Nanobody design against a Rubrobacteraceae DUF4258 protein

The starting design is a 122-residue nanobody that meets its target, a DUF4258 domain-containing protein from Rubrobacteraceae, through both its CDR loops and its framework. Every structure and binding effect here is a computer prediction, not a measurement.

Target: MRKLRGMKITFLPHALEQMSKRGISEDEARAALEEADEEGAANLGRLYAQKRFGRRRIRVIYNQGADEAVVVSVMLRRREGGA

Starting design: QVQLVESGGGSVQAGGSLRLSCAASGSVGSIRRMGWYRQAPGKQRELVAAIYDDGAINYADFVKGRFTISRDNAKNTVYLQMNSLKPEDTAVYYCKAIYWIDSSGPDTVFYWGQGTQVTVSS

Computed backbone of the complex, before any changes:
Amino acid sequence: MRKLRGMKITFLPHALEQMSKRGISEDEARAALEEADEEGAANLGRLYAQKRFGRRRIRVIYNQGADEAVVVSVMLRRREGGA
Amino acid sequence: QVQLVESGGGSVQAGGSLRLSCAASGSVGSIRRMGWYRQAPGKQRELVAAIYDDGAINYADFVKGRFTISRDNAKNTVYLQMNSLKPEDTAVYYCKAIYWIDSSGPDTVFYWGQGTQVTVSS
């Protein structure tokens, strides 16, 4: 059985700018990826991870490298239509 | 660095039970969180249950008391007891572990297991 490589999280400058503009802390964005409620495919071969924080829903778009998840975008999603 | 070995998957009739295990081996630091996700064909991967180093537990809404997560700290192993199984629970179940890196800061690293198939027949 092959040893697993650990995944660290890296933020690109654009993602940090989006977080600042949207009032999303680094801790929240990390939690959205690490402790996601759901994950799936995004555009351009990217992945998404999403977590609900009370009435807010934070979605992180990332590229998966060999030993890191590189966050390219961070979004604040509406809470409509769900619990 | 770390290996996560899932076991306990298999086929069972609806209403049956299975117990999944995820044993973590290797040395990186202390476990922050371990948990289970599942992914059915054509669907997104979704959280099932997670347990934190302080003992806090989080279950997805669809679990509705049917599954129980527990941990054996001495063995670095997390269990998912799955009762009252339904065909809708058919999926590959993945273990995920988040570790505190043993360093001067609160850095973390996470790992995914390879997955174990659970199939529930009606």

Numbering runs sequentially along each chain rather than by an antibody scheme. The binder's CDR3 lies along the target's L4–I9 loop and strand, while framework residues R45 and L47 form backbone hydrogen bonds with the target's D37–E39 strand. Residues from all three CDRs surround the target's helical E34 and E35, and the binder's N-terminus rests against the target's. Each round mutates the template, the best design so far, and is compared with it.

Round 1. K96T/I98D alters CDR3. K96 hydrogen-bonds to the backbone of target L33 and E34 and forms a salt bridge with E39, while I98 leans on E34. The pair is expected to hurt badly, and no reliable pose emerges. Removing a positive charge and adding a negative one probably suits this acidic patch poorly.

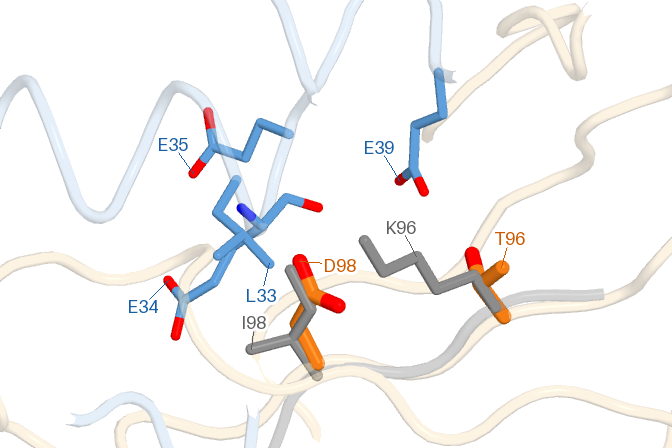
K96T/I98D overlaid on the template's pose near target L33, E34, E35 and E39, with old side chains gray, new ones orange and target residues blue. In every panel, a dashed line is a polar contact in that particular model; only those that persist from model to model count as bonds in the text.

Round 2. R33K/F110L replaces CDR1's R33, which rests against target E35, and CDR3's F110, which pairs backbones with M7 and nestles against M7, I9 and L33. This is expected to hurt severely, leaving the placement uncertain. Leucine may underfill the aromatic ring's hydrophobic site, though R33K could contribute.

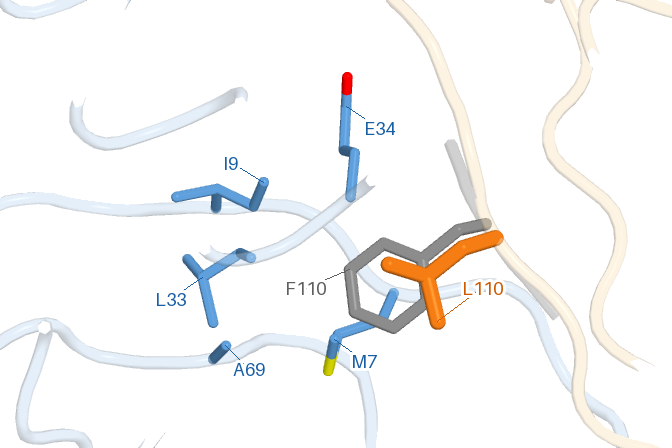
F110L beside target M7, I9, L33, E34 and A69.

Round 3. In Y52F/I101R/Y111W, CDR2's Y52 starts out hydrogen-bonded to target E35. In CDR3, I101 grazes K8 and Y111 lies across L4, R5 and G6. Together the mutations are expected to hurt greatly. No dependable pose results; phenylalanine lacks the hydroxyl to bond with E35, and tryptophan may fit the loop poorly.

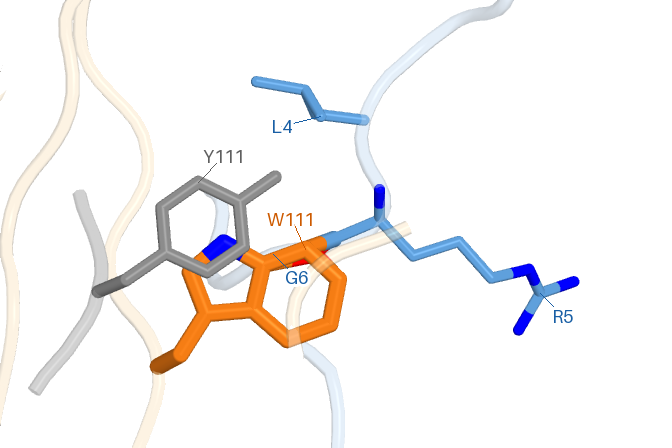
Y111W with target L4, R5 and G6.

Round 4. Y52F/V109P/F110G changes the partner of target E35, the valine lying along G6, M7 and K8, and the ring against M7, I9 and L33. The set is expected to hurt heavily, with no settled pose. Proline beside glycine could disrupt the backbone pairing with M7, and glycine leaves the hydrophobic site empty.

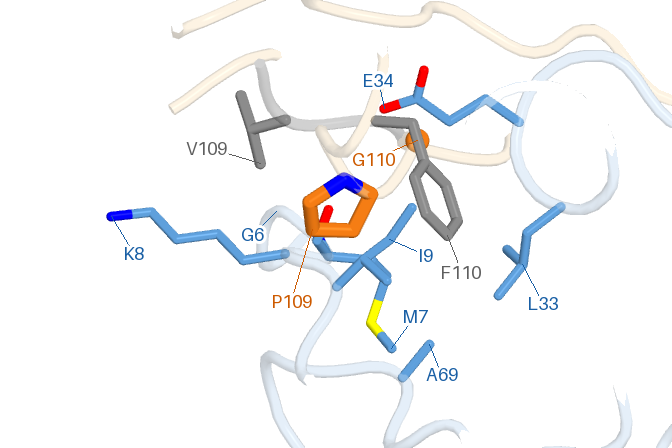
V109P/F110G overlaid on the template's pose, with target G6–I9, L33 and E34.

Round 5. Y52R/K96L/V109D replaces residues that contact target E35, the L33/E34/E39 patch and G6–K8, respectively. It is expected to hurt, though less drastically than the preceding rounds. The pose is again unreliable. Leucine cannot replace K96's polar bonds, a plausible cost, but the contacts do not explain the smaller penalty.

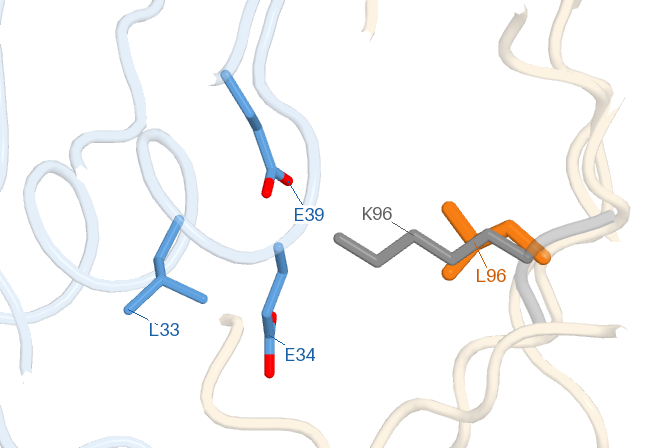
K96L overlaid on the template's pose, with target L33, E34 and E39.

Round 6. T108N/F110G swaps CDR3's T108, hydrogen-bonded to target E34, and the ring beside M7, I9 and L33. The combination is expected to hurt a great deal and cannot be placed with confidence. Asparagine can still donate hydrogen bonds, so the missing ring is the likelier cause.

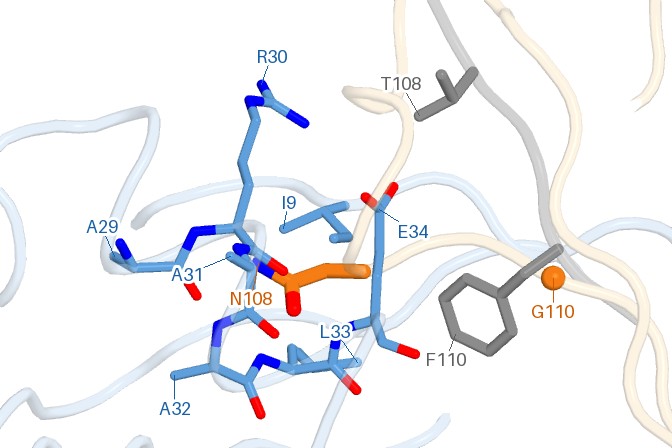
T108N/F110G overlaid on the template's pose, with target I9 and A29–E34.

Round 7. R32P/F110L changes CDR1's R32, salt-bridged to target E34 and E35, along with the ring contacting M7, I9 and L33. This is expected to hurt sharply. No trustworthy pose is found, perhaps because losing the charge and shrinking the hydrophobic side chain weaken neighboring anchors.

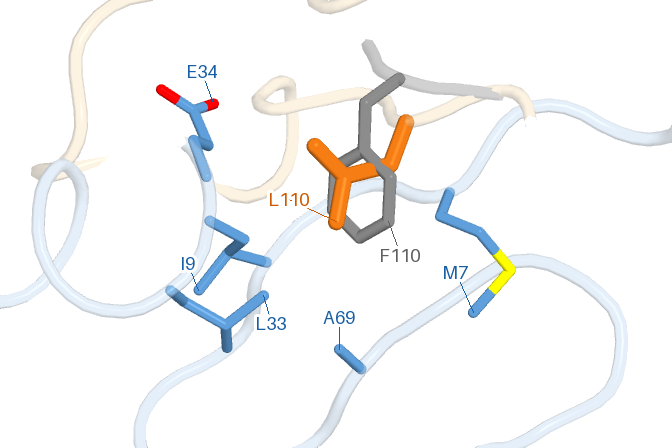
F110L overlaid on the template's pose, with target M7, I9, L33, E34 and A69.

Round 8. V109N/Y111F modifies the residues lying along target G6–K8 and L4–G6. Their replacement is expected to hurt badly, and the binding mode becomes unclear. Position 109 may prefer a nonpolar, branched side chain. Y111's hydroxyl has no identified bond, so the contacts offer no reason for it to matter.

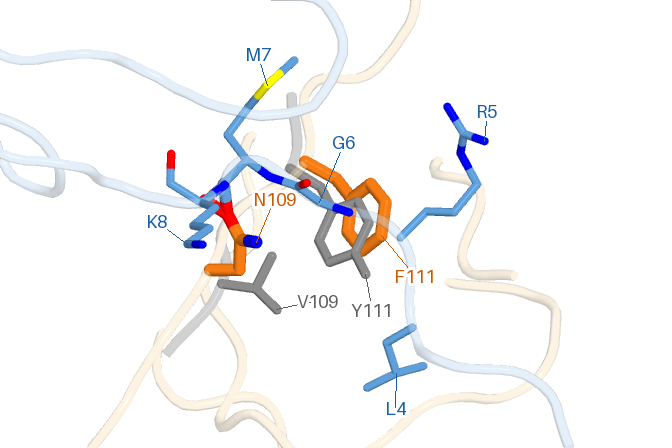
V109N/Y111F with target L4–K8.

Round 9. V109P/F110P puts prolines where the binder runs along target G6–I9 and reaches L33. They are expected to hurt severely. The model yields no firm pose, plausibly because proline lacks the backbone NH used in strand pairing and cannot substitute for an aromatic ring.

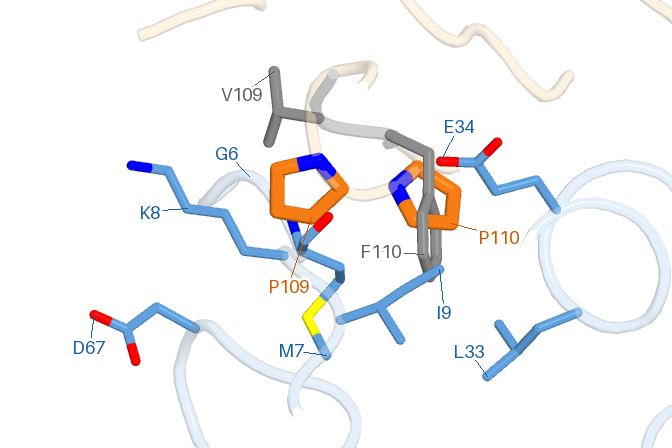
V109P/F110P overlaid on the template's pose, with target G6–I9, L33 and E34.

Round 10. Y52Q/I101L/Y111T replaces the tyrosine bonded to target E35, the isoleucine brushing K8 and the tyrosine over L4–G6. The trio is expected to hurt greatly, with no credible pose. Losing both broad rings probably matters more than the modest change at 101.

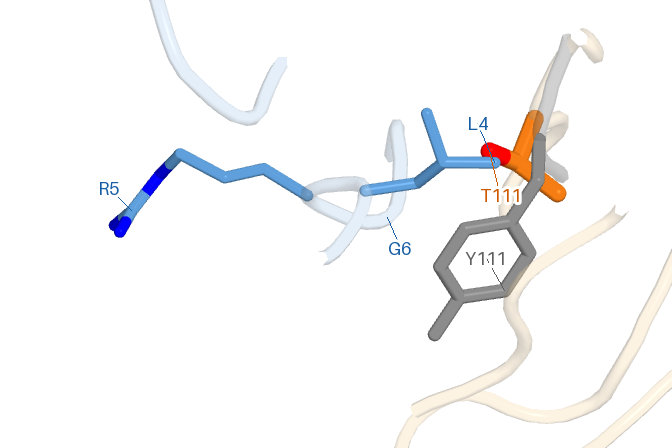
Y111T overlaid on the template's pose, with target L4, R5 and G6.

Round 11. V28F/D102E/F110G changes a CDR1 and a CDR3 residue without persistent target contacts, plus the ring against M7, I9 and L33. It is expected to hurt heavily and leaves the pose unresolved. F110G is the natural suspect, although the other mutations could reshape their loops.

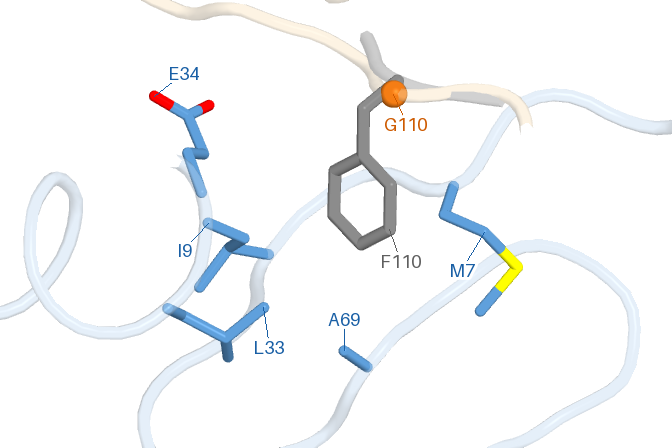
F110G overlaid on the template's pose, with target M7, I9, L33, E34 and A69.

Round 12. V109Q/Y111I revisits the side chains covering target L4–K8. This pair is expected to hurt by a wide margin. No clear pose forms; glutamine is more polar and flexible than valine, and isoleucine may cover the loop less well than a flat ring.

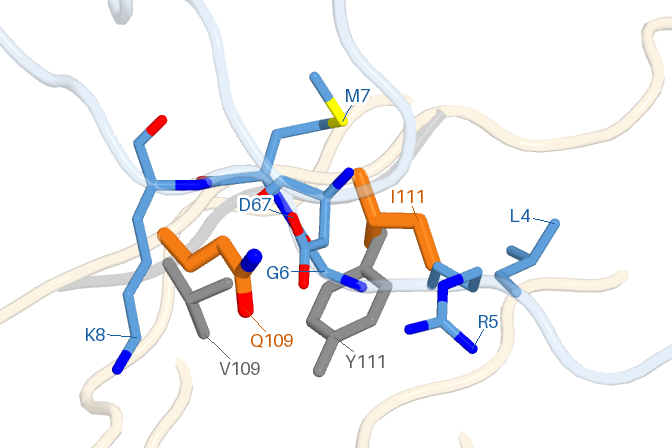
V109Q/Y111I overlaid on the template's pose, with target L4–K8 and D67.

Round 13. Y99F/V109I/F110Y stays within CDR3, where Y99 has no lasting target contact, V109 meets G6–K8 and F110 meets M7, I9 and L33. The set is expected to help and becomes the template. F99 remains off the interface, I109 keeps valine's contacts, and Y110 keeps phenylalanine's, including the M7 backbone bond, while also reaching E34. Slightly larger side chains of the same character may fill the site better, though no single mutation can be credited.

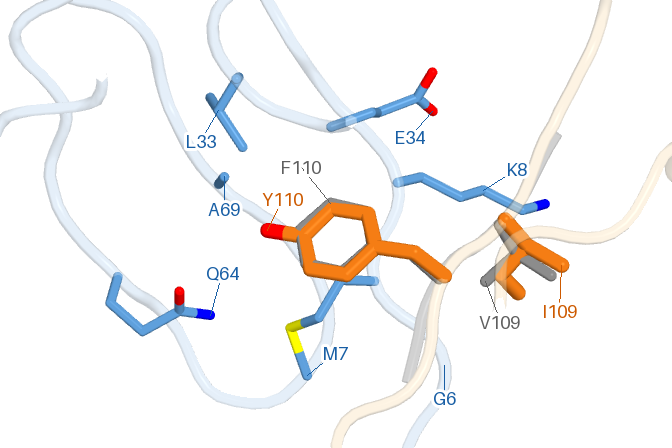
V109I/F110Y with target G6–K8, L33, E34, Q64 and A69.

Round 14. Y52F/I109P alters the hydrogen-bond partner of target E35 and the new isoleucine along G6–K8. The mutations are expected to hurt badly, giving no reliable placement. As in round 4, a missing hydroxyl and a constrained backbone are plausible causes, this time with the ring at 110 still present.

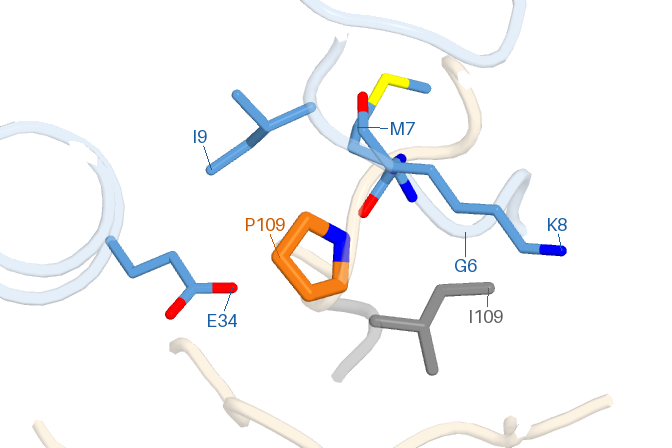
I109P overlaid on the template's pose, with target G6–I9 and E34.

Round 15. Y52Q/Y111I exchanges the tyrosines at target E35 and L4–G6. It is expected to hurt severely, and the pose is uncertain. Glutamine can hydrogen-bond, but may lack the reach and flat surface that Y52 offers, while isoleucine removes the ring over the loop.

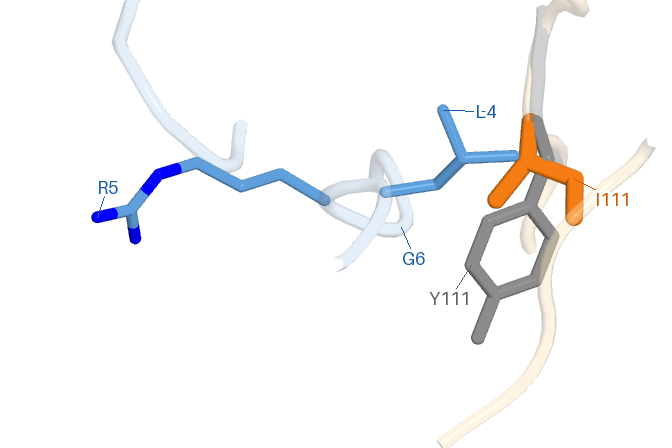
Y111I overlaid on the template's pose, with target L4, R5 and G6.

Round 16. D53S/I101T changes CDR2's D53, which has no regular target contact, and I101, which only skims K8. Together they are expected to help, and both enter the template. Neither new residue holds a contact, so the interface does not explain the gain. Less negative charge near an acidic target is one possibility.

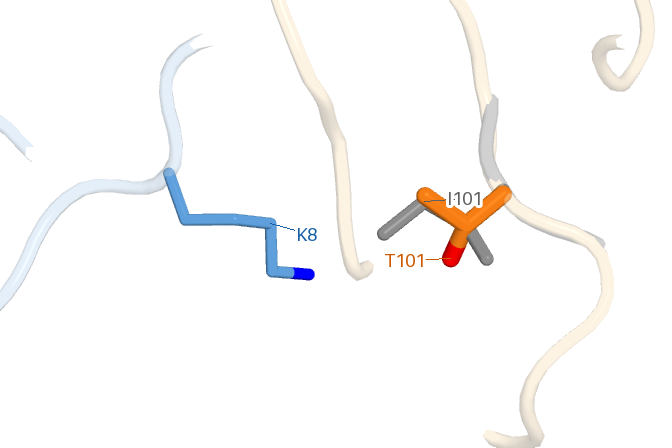
I101T with target K8.

Round 17. R32K/D107V replaces the arginine bridging target E34 and E35 and a CDR3 aspartate without a stable contact. This is expected to help, and the template takes both mutations. K32 retains only the E35 salt bridge, and V107 stays clear of the target. With no new contact at either position, removing another negative charge is a possible but untested explanation.

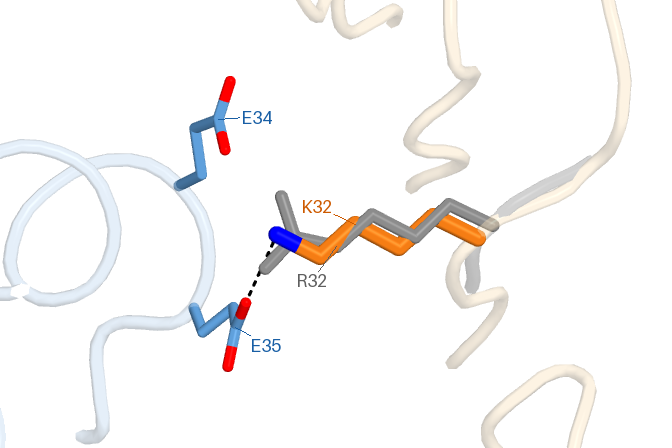
R32K with target E34 and E35.

Round 18. Y52F/Y111N changes the tyrosine bonded to target E35 and the one now resting on R5 and G6. The pair is expected to hurt greatly, so the template stands. No convincing pose remains, possibly because both the bond to E35 and the ring over the loop are gone.

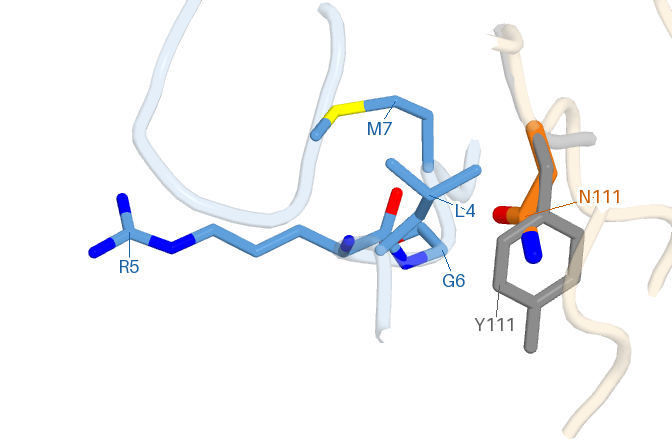
Y111N overlaid on the template's pose, with target L4–M7.

The best design is that of round 17, carrying R32K/D53S/Y99F/I101T/D107V/V109I/F110Y. It is predicted to be far better than the start, with a confidently modelled interface. Its R45 gains a salt bridge to target E39, while I109 now contacts only G6 and the binder's V2, Q3 and V5 lose their contacts.

Final design: QVQLVESGGGSVQAGGSLRLSCAASGSVGSIKRMGWYRQAPGKQRELVAAIYSDGAINYADFVKGRFTISRDNAKNTVYLQMNSLKPEDTAVYYCKAIFWTDSSGPVTIYYWGQGTQVTVSS

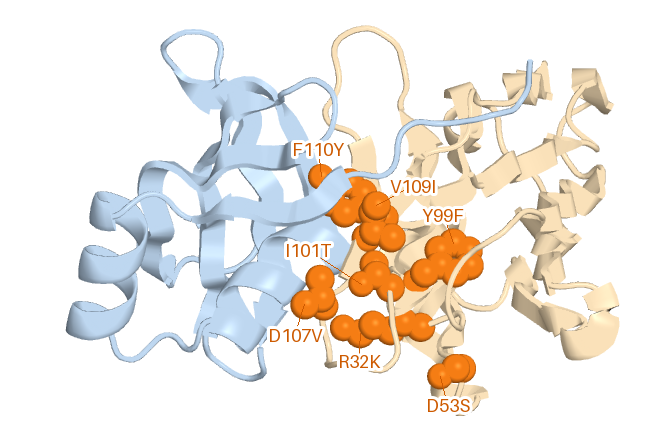
The final complex, target pale blue and binder pale orange, with side chains that differ from the start as orange spheres.

Against the target's N-terminal loop and strand, the predictions favor a branched hydrophobic residue at binder position 109, an aromatic ring at 110 with its backbone paired to M7, and tyrosine at 111. Around target E34, E35 and E39, they favor keeping a positive charge at 32, along with R33, Y52, K96, I98 and T108. Framework residues Y37, Q44, R45, L47 and W112 hold target A36–E39 in both the starting and final models, but were never varied.

The predictions disfavor proline or polar residues at 109, glycine, proline or leucine at 110, and every replacement tried for Y52, K96 and Y111. Shedding acidic residues outside the interface accompanies predicted gains. Since every round combines mutations, these preferences are inferred from patterns rather than isolated effects.